The target is a Redoxin family protein from Pseudomonadota.

Target sequence: MKYLNLAAITLAATFAAHTASADELAGWKDNTPQSLQSLKAPVRIVNLWATWCGPCRKEMPAMSKWYKAQKKGSVDMVGIALDTSDNIGNFLKQTPVSYPIWRYTGANSRNFMKSYGNNIGVLPFTVVEAPKCGYRQTITGEANEKSLTEAVKLAHSKCR

Starting binder, a nanobody, with both chains numbered sequentially: DVQLVESGGGLVHPGGSLRLSCAASGRTSSTDKFGWFRQAPGKDREFVAAISRIGGKTYYADSVQGRFTISRDNDKNSVYLQMNSLKPEDTAVYYCAALVTLRFSGGLAAAFYWGRGTQVTVSS

Every structure and every change in binding described here is computed; none has been measured.

## Trial 1: T101K/F104W

Should T101K/F104W, two edits in the binder's CDR3, be considered a gain-of-binding variant?

Prediction: No, it loses binding by a large margin, so the starting design remains the current lead. Thr101 only grazes the target's Pro55, while Lys101 packs against it. Phe104 rests on the target's Val122 and Thr140, and Trp104 adds Ile120. Elsewhere, Gly107 loses its backbone hydrogen bond with Thr140, and Ala110 its contact with Cys53. The larger Trp may fit poorly, but the paired edits can't be separated.

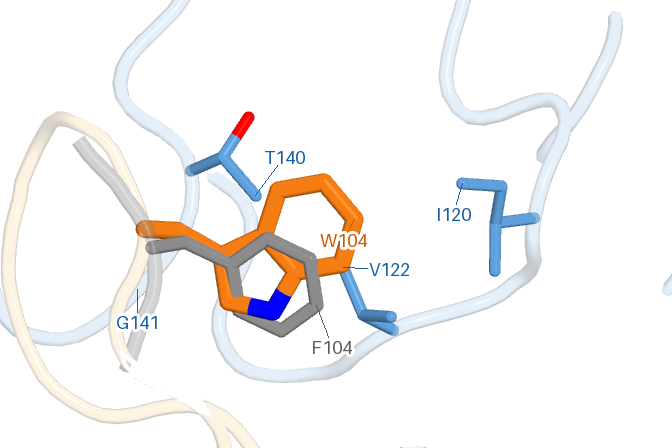
F104W, with the old side chain in gray, the new one in orange and the target's Ile120, Val122, Thr140 and Gly141 in blue. The close-ups each come from a single predicted structure, whose polar contacts are dashed; the text follows the consensus of the predictions, so the two can differ.

## Trial 2: A109S/F112W

Is the A109S/F112W variant, again in CDR3, worth pursuing for binding?

Prediction: No, it binds worse, and the current lead stays. Both positions keep their partners: residue 109 still packs on the target's Val122, and residue 112 on its Trp52. The recorded loss is the backbone hydrogen bond between Gly107 and the target's Thr140. Swapping Ala for the more polar Ser beside Val122 may cost something, though F112W could be responsible instead.

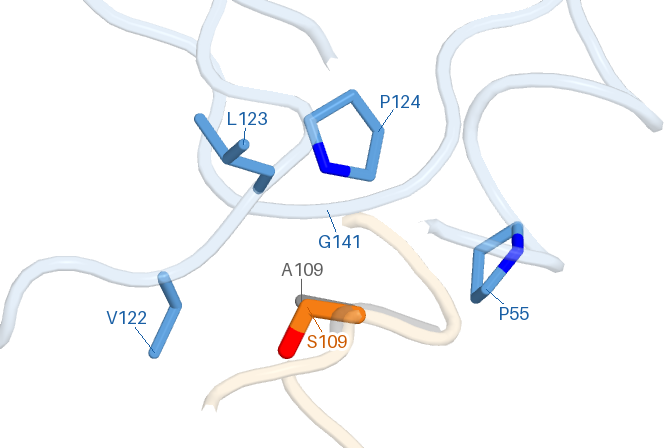
A109S beside the target's Val122, with Pro55, Leu123, Pro124 and Gly141 also drawn.

## Trial 3: T101I/S105G

Say we engineered T101I/S105G into the binder's CDR3. Gain, loss, or no real change in binding?

Prediction: No real change, so the current lead stays. Ile101 now packs on the target's Pro55, which Thr101 barely reached; a greasier side chain plausibly suits that proline. Ser105 had only a slight touch on Thr140, and Gly105 has no steady contact. Gly106 and Gly107 both lose backbone hydrogen bonds with Thr140, and Ala110 leaves Cys53. The gain at Pro55 may offset these losses.

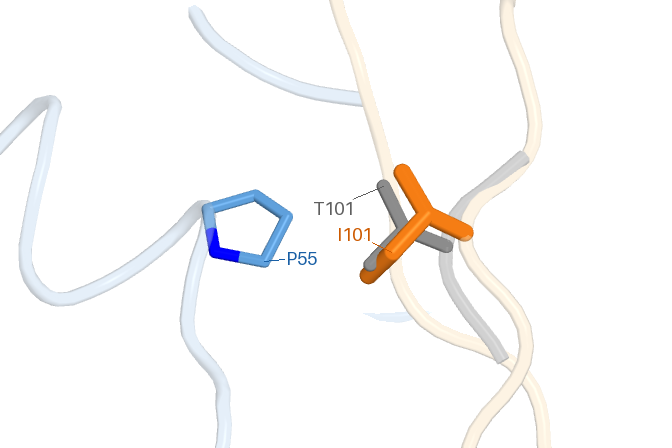
T101I next to the target's Pro55.

## Trial 4: G107L/A110G

Should G107L/A110G be considered a gain-of-binding variant?

Prediction: No, it loses binding by a large margin, and the current lead stays. In the lead, CDR3's Gly107 shares a backbone hydrogen bond with the target's Thr140. Ala110 packs on Cys53 and pairs, backbone to backbone, with Leu123. With both edits the model finds no trustworthy placement, so new contacts can't be read. Leu may be too bulky where Gly has no side chain, but A110G could contribute too.

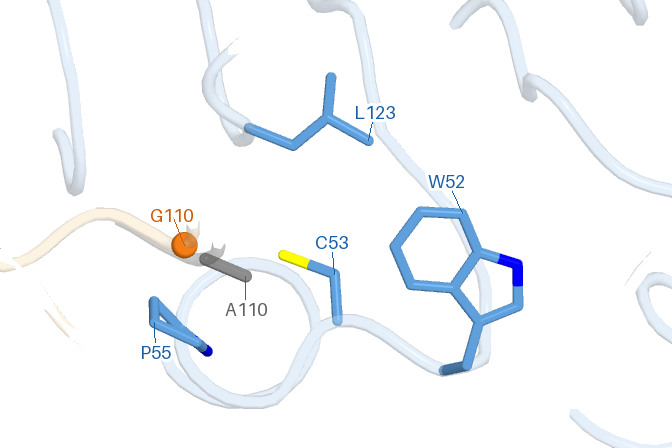
A110G, with the target's Trp52, Cys53, Pro55 and Leu123.

## Trial 5: L99I/F104H

Is the L99I/F104H variant, also in CDR3, worth pursuing for binding?

Prediction: Not for binding; it's unchanged, and the current lead stays. Leu99 packs on the target's Trp52, but Ile99 makes no steady contact. Phe104 covers Val122 and Thr140, whereas His104 keeps only Thr140. Contacts shrink at both positions without a predicted penalty, and the contacts don't explain why.

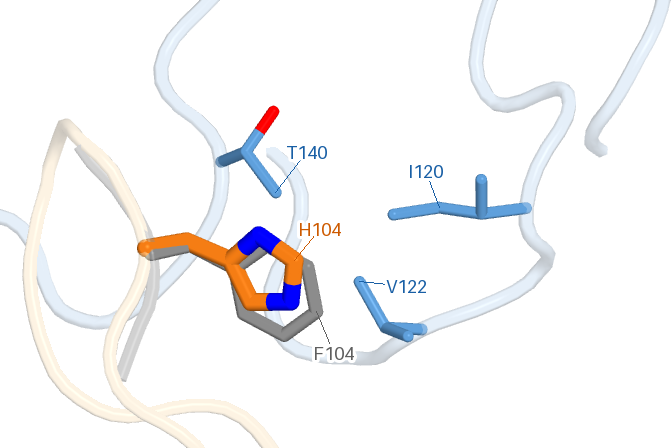
F104H, with the target's Ile120, Val122 and Thr140.

## Trial 6: G106K/A109F

Say we engineered G106K/A109F into CDR3. Gain, loss, or no real change in binding?

Prediction: Loss, and a large one; the current lead stays. Before the edits, Gly106 has a backbone hydrogen bond with the target's Thr140, and the small Ala109 packs on Val122. Afterwards the modelled pose is too uncertain to interpret. Both edits replace a tiny residue with a much larger one, so crowding is a reasonable suspicion, but neither edit can be blamed alone.

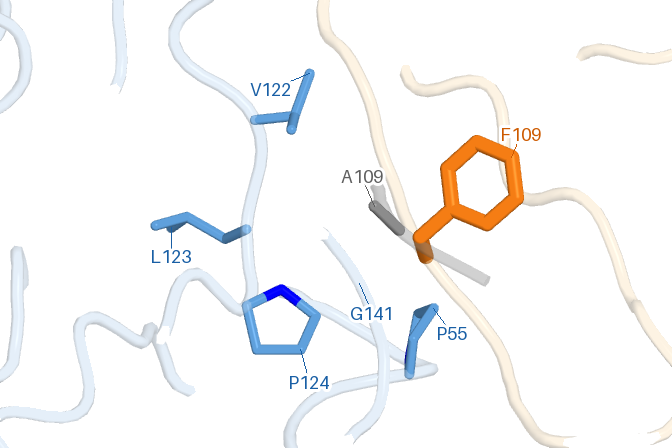
A109F laid onto the earlier design's pose, near the target's Pro55, Val122, Leu123, Pro124 and Gly141.

## Trial 7: S52R/T101I

Should S52R/T101I, one edit in CDR2 and one in CDR3, be considered a gain-of-binding variant?

Prediction: Yes, it gains binding, and both edits carry forward as the current lead. Residue 52 has no steady target contact as either Ser or Arg. Ile101 packs on the target's Pro55, where Thr101 barely touched, a sensible match between nonpolar surfaces. Ala110 loses its contact with Cys53. T101I was neutral alongside S105G, so S52R may matter here, but its contacts don't show how.

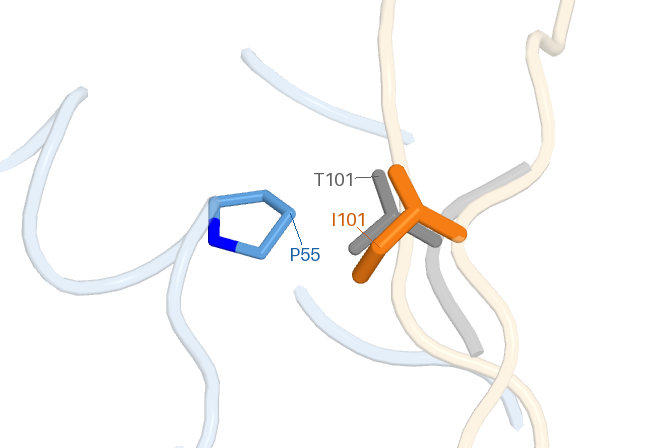
T101I at the target's Pro55.

## Trial 8: A109G/A111V

Is the A109G/A111V variant, tried on the new lead, worth pursuing for binding?

Prediction: Not for binding; it's unchanged, and the current lead stays. In CDR3, Ala109 packs on the target's Val122, while Gly109 only brushes several residues around it. Val111 now packs on Val122, which Ala111 barely met. In the framework, Phe37 and Phe47 come off the target's Trp52, and Asp44 stops packing on Ser109. Val's added nonpolar contact may compensate for some of this.

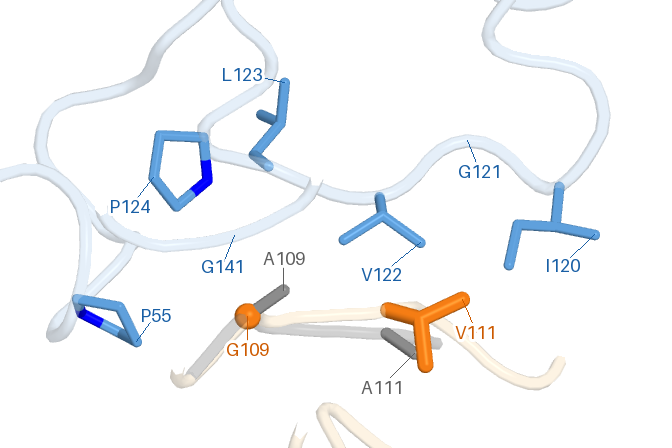
A109G and A111V around the target's Val122, with Pro55, Ile120, Gly121, Leu123, Pro124 and Gly141.

## Trial 9: G107Y/L108F

Say we engineered G107Y/L108F into CDR3. Gain, loss, or no real change in binding?

Prediction: Loss, again large, and the current lead stays. Gly107 gives up a backbone hydrogen bond with the target's Thr140. Leu108 had packed on Pro55 and Glu142 and shared a backbone hydrogen bond with Glu142. No reliable pose emerges for the variant. A bulky Tyr in place of Gly is a plausible problem, but L108F may share the blame.

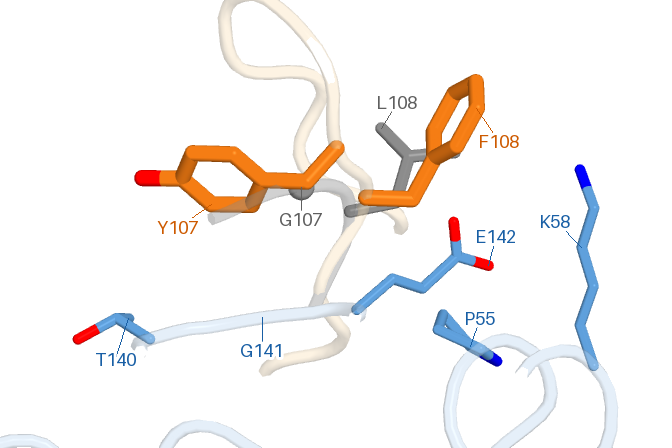
G107Y and L108F, with the target's Pro55, Lys58, Thr140, Gly141 and Glu142.

## Trial 10: K33F/L108F

Should K33F/L108F, in CDR1 and CDR3, be considered a gain-of-binding variant?

Prediction: No, it loses binding by a large margin; the current lead stays. Phe108 keeps all of Leu108's recorded contacts with the target's Pro55 and Glu142. Lys33 sits near the target's Arg57, a like charge, and Phe33 has no steady contact. Removing that repulsion doesn't rescue the pair. Phe37 and Phe47 leave the target's Trp52, and Asp62 loses a hydrogen bond to Asn90. These losses may account for the drop, whichever edit causes them.

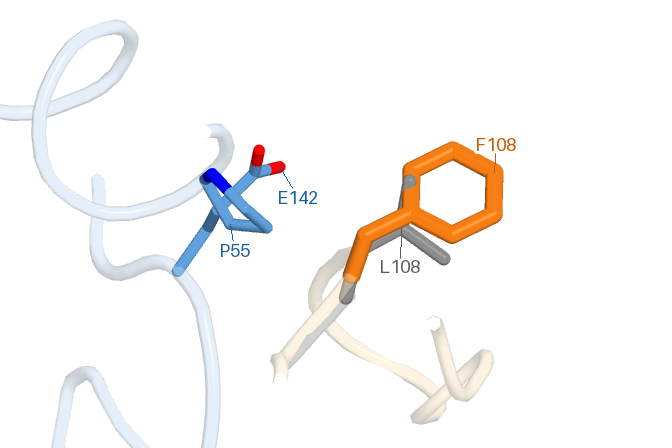
L108F between the target's Pro55 and Glu142.

## Trial 11: F104M/L108S

Is the F104M/L108S variant, both edits in CDR3, worth pursuing for binding?

Prediction: No, it binds worse, and the current lead stays. Met104 keeps the target's Thr140 but drops Val122. Ser108 still packs on Pro55 and retains its backbone pairing with Glu142, and its backbone makes a further hydrogen bond to Glu142. Ala110 gains Pro55, while Gly106 and Gly107 lose their backbone hydrogen bonds with Thr140. The smaller, polar Ser may give less nonpolar contact, but the edits' shares are unknown.

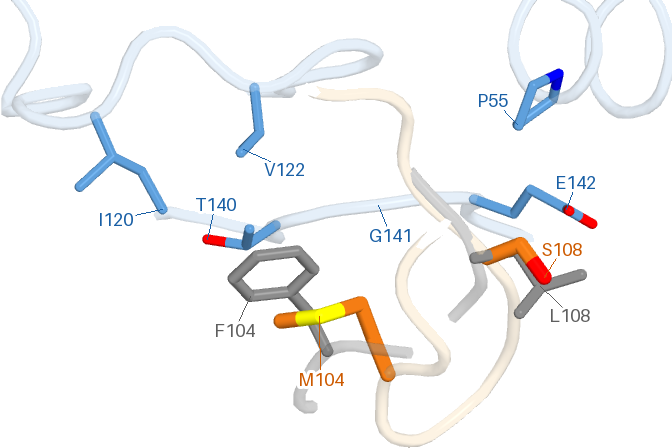
F104M and L108S, with the target's Pro55, Ile120, Val122, Thr140, Gly141 and Glu142.

## Trial 12: G106T/L108P

Say we engineered G106T/L108P into CDR3. Gain, loss, or no real change in binding?

Prediction: No real change, so the current lead stays. Gly106's backbone pairing with the target's Thr140 gives way to a hydrogen bond from Thr106's side chain to Thr140's backbone, plus packing on Ile139. Pro108 keeps the backbone hydrogen bond and packing with Glu142 but leaves Pro55. Gly107 loses its bond with Thr140. Thr106's new contacts may make up for what goes.

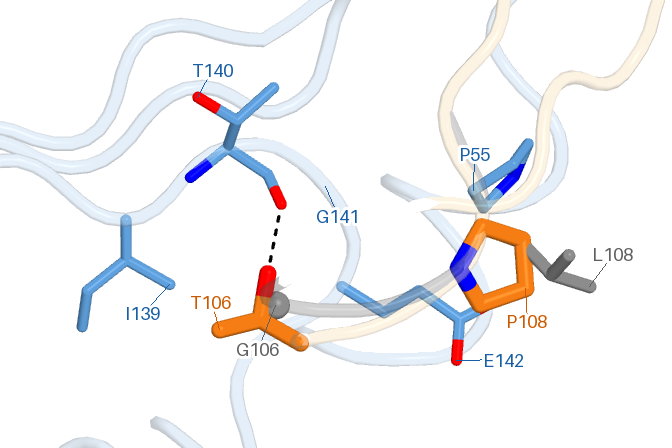
G106T and L108P, with the target's Pro55, Ile139, Thr140, Gly141 and Glu142.

## Trial 13: L99N/S105G

Should L99N/S105G be considered a gain-of-binding variant?

Prediction: No, it loses binding by a large margin; the current lead stays. CDR3's Leu99 packs on the target's Trp52, and Ser105 barely touches Thr140. The variant has no dependable modelled pose, so the contacts can't explain the fall. S105G was harmless alongside T101I on the earlier lead, which casts more suspicion on L99N without proving it.

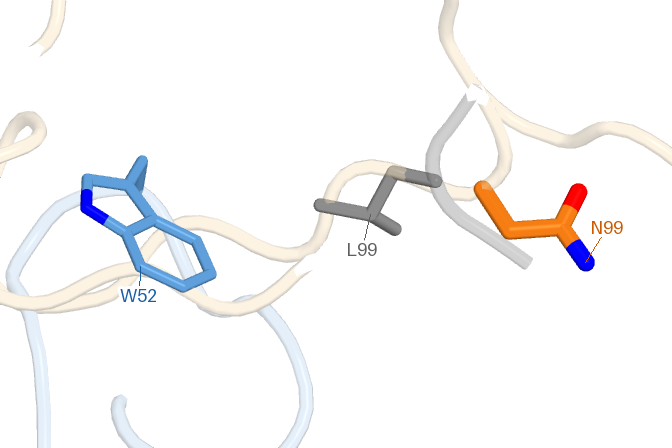
L99N laid onto the earlier design's pose, beside the target's Trp52.

## Trial 14: G107Q/L108H

Is the G107Q/L108H variant, in CDR3, worth pursuing for binding?

Prediction: No, it binds worse, and the current lead stays. His108 holds every recorded contact Leu108 had with the target's Pro55 and Glu142. Gln107 merely skims Thr140 and Glu142, without Gly107's backbone hydrogen bond. Gly106 loses its own bond with Thr140, and Phe104 leaves Val122. Gln's bulk in place of Gly may be the trouble, though L108H isn't cleared.

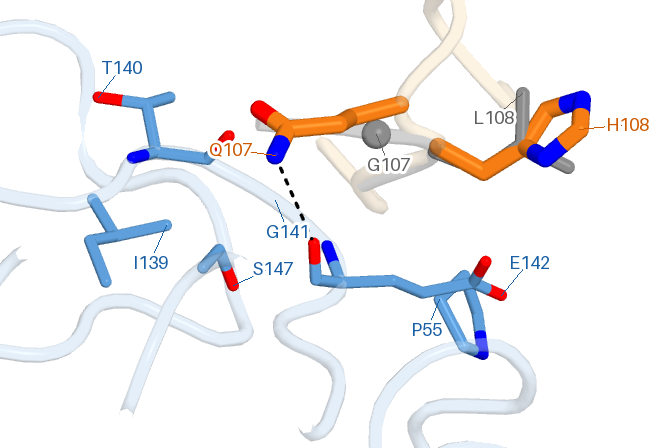
G107Q and L108H, with the target's Pro55, Ile139, Thr140, Gly141, Glu142 and Ser147.

## Trial 15: G106L/L108D

Say we engineered G106L/L108D into CDR3. Gain, loss, or no real change in binding?

Prediction: Loss, a large one, and the current lead stays. Leu106 lightly touches the target's Ile139 and Glu142 but lacks Gly106's backbone bond with Thr140. Asp108 keeps Pro55 and the backbone pairing with Glu142, yet brings a negative charge close to that negative residue. Repulsion there probably hurts. Gly107 also loses Thr140, and Phe104 loses Val122, so G106L may contribute.

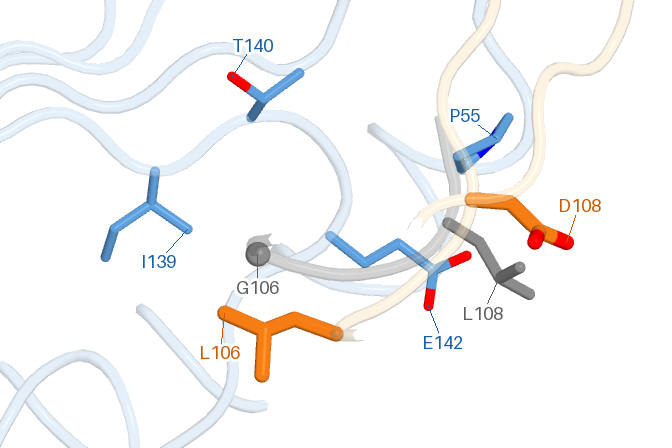
G106L and L108D, with the target's Pro55, Ile139, Thr140 and Glu142.

## Trial 16: G106A/A110S

Should G106A/A110S, two small changes in CDR3, be considered a gain-of-binding variant?

Prediction: No, it loses binding, and the current lead stays. Ala106 only grazes the target's Ile139, Thr140 and Glu142, without the backbone hydrogen bond to Thr140. Ser110 keeps its backbone pairing with Leu123 and adds packing on Cys53. Phe37 and Phe47 come away from Trp52, and Asp62 is no longer near the like-charged Asp86. Trial 8 lost the same Phe contacts at no predicted cost, so the contacts leave the cause open.

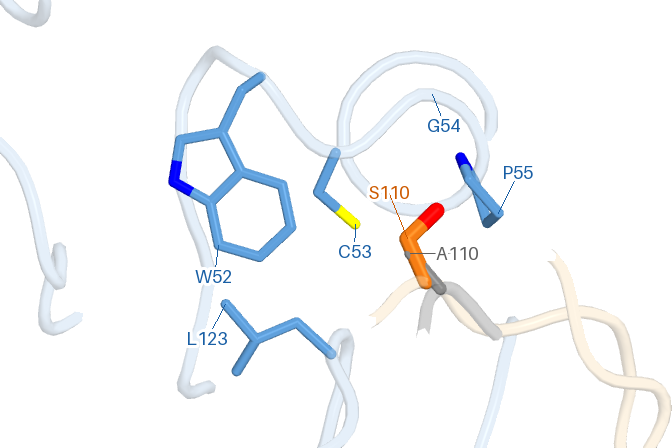
A110S, with the target's Trp52, Cys53, Gly54, Pro55 and Leu123.

## Trial 17: K57S/L99E

Is the K57S/L99E variant, in CDR2 and CDR3, worth pursuing for binding?

Prediction: Yes, it binds better, and both edits join the current lead. Residue 57 has no steady target contact as either Lys or Ser. Leu99 packs on the target's Trp52, whereas Glu99 just brushes Trp52, Cys53 and Gly54. Meanwhile, Lys33's side chain gains a hydrogen bond to Trp52's backbone. That new polar contact may outweigh the lost packing, but credit belongs to the pair.

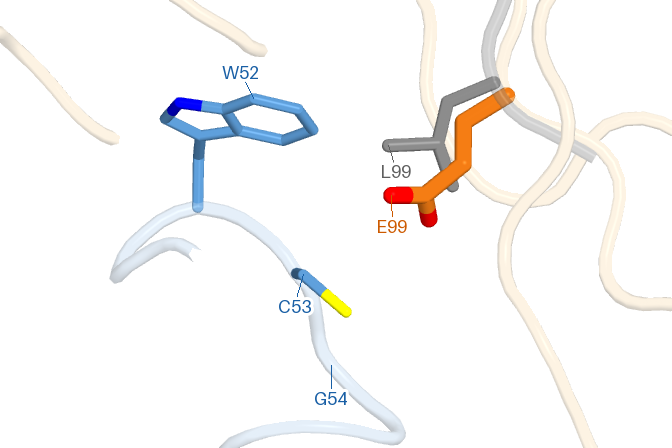
L99E, with the target's Trp52, Cys53 and Gly54.

## The final design

The overall best is the Trial 17 design, which carries S52R/T101I and K57S/L99E. It is predicted to bind far better than the starting nanobody.

Final binder: DVQLVESGGGLVHPGGSLRLSCAASGRTSSTDKFGWFRQAPGKDREFVAAIRRIGGSTYYADSVQGRFTISRDNDKNSVYLQMNSLKPEDTAVYYCAAEVILRFSGGLAAAFYWGRGTQVTVSS

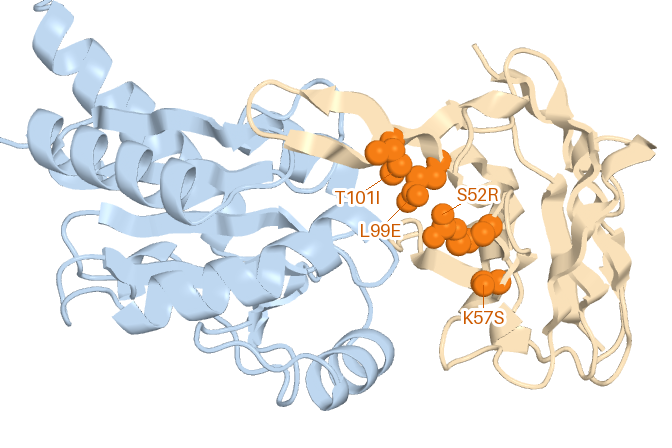
The whole final complex, with the target in pale blue, the binder in pale orange and the changed side chains as orange spheres.

## What this target wants from a binder

The predictions favor a CDR3 that lies along the target's Thr140 to Glu142 stretch with small residues at its center. Gly106 and Gly107 share backbone hydrogen bonds with Thr140. Every replacement tried at 107 came in a losing pair. At 106, Lys, Leu and Ala did too, while Thr was neutral alongside L108P. Losing these bonds isn't always costly, as Trial 3 shows.

Around them, the predictions favor Ile101 against Pro55, and Phe104 over Ile120, Val122 and Thr140. Trp and Met at 104 appeared in losing pairs, but His was tolerated in one. Leu108 is best kept: Phe, Ser, His and Asp all came in losing pairs, and only Pro was neutral. A negative charge there, facing Glu142, looks especially unwise. Ala109 should stay small, since Gly was tolerated but Ser and Phe came in losing pairs. Ala110 is also safest unchanged.

At Trp52, the final model uses Phe37, Phe47 and Phe112 for aromatic packing and Lys33 for a hydrogen bond. Position 99 accepts Glu but perhaps not Asn, so polarity alone is no guide. Asp44, which bonds to Ser109, and Asp62, which bonds to Asn90, were never varied; keeping them is the cautious choice. S52R and K57S touch nothing steadily, so their value remains unexplained.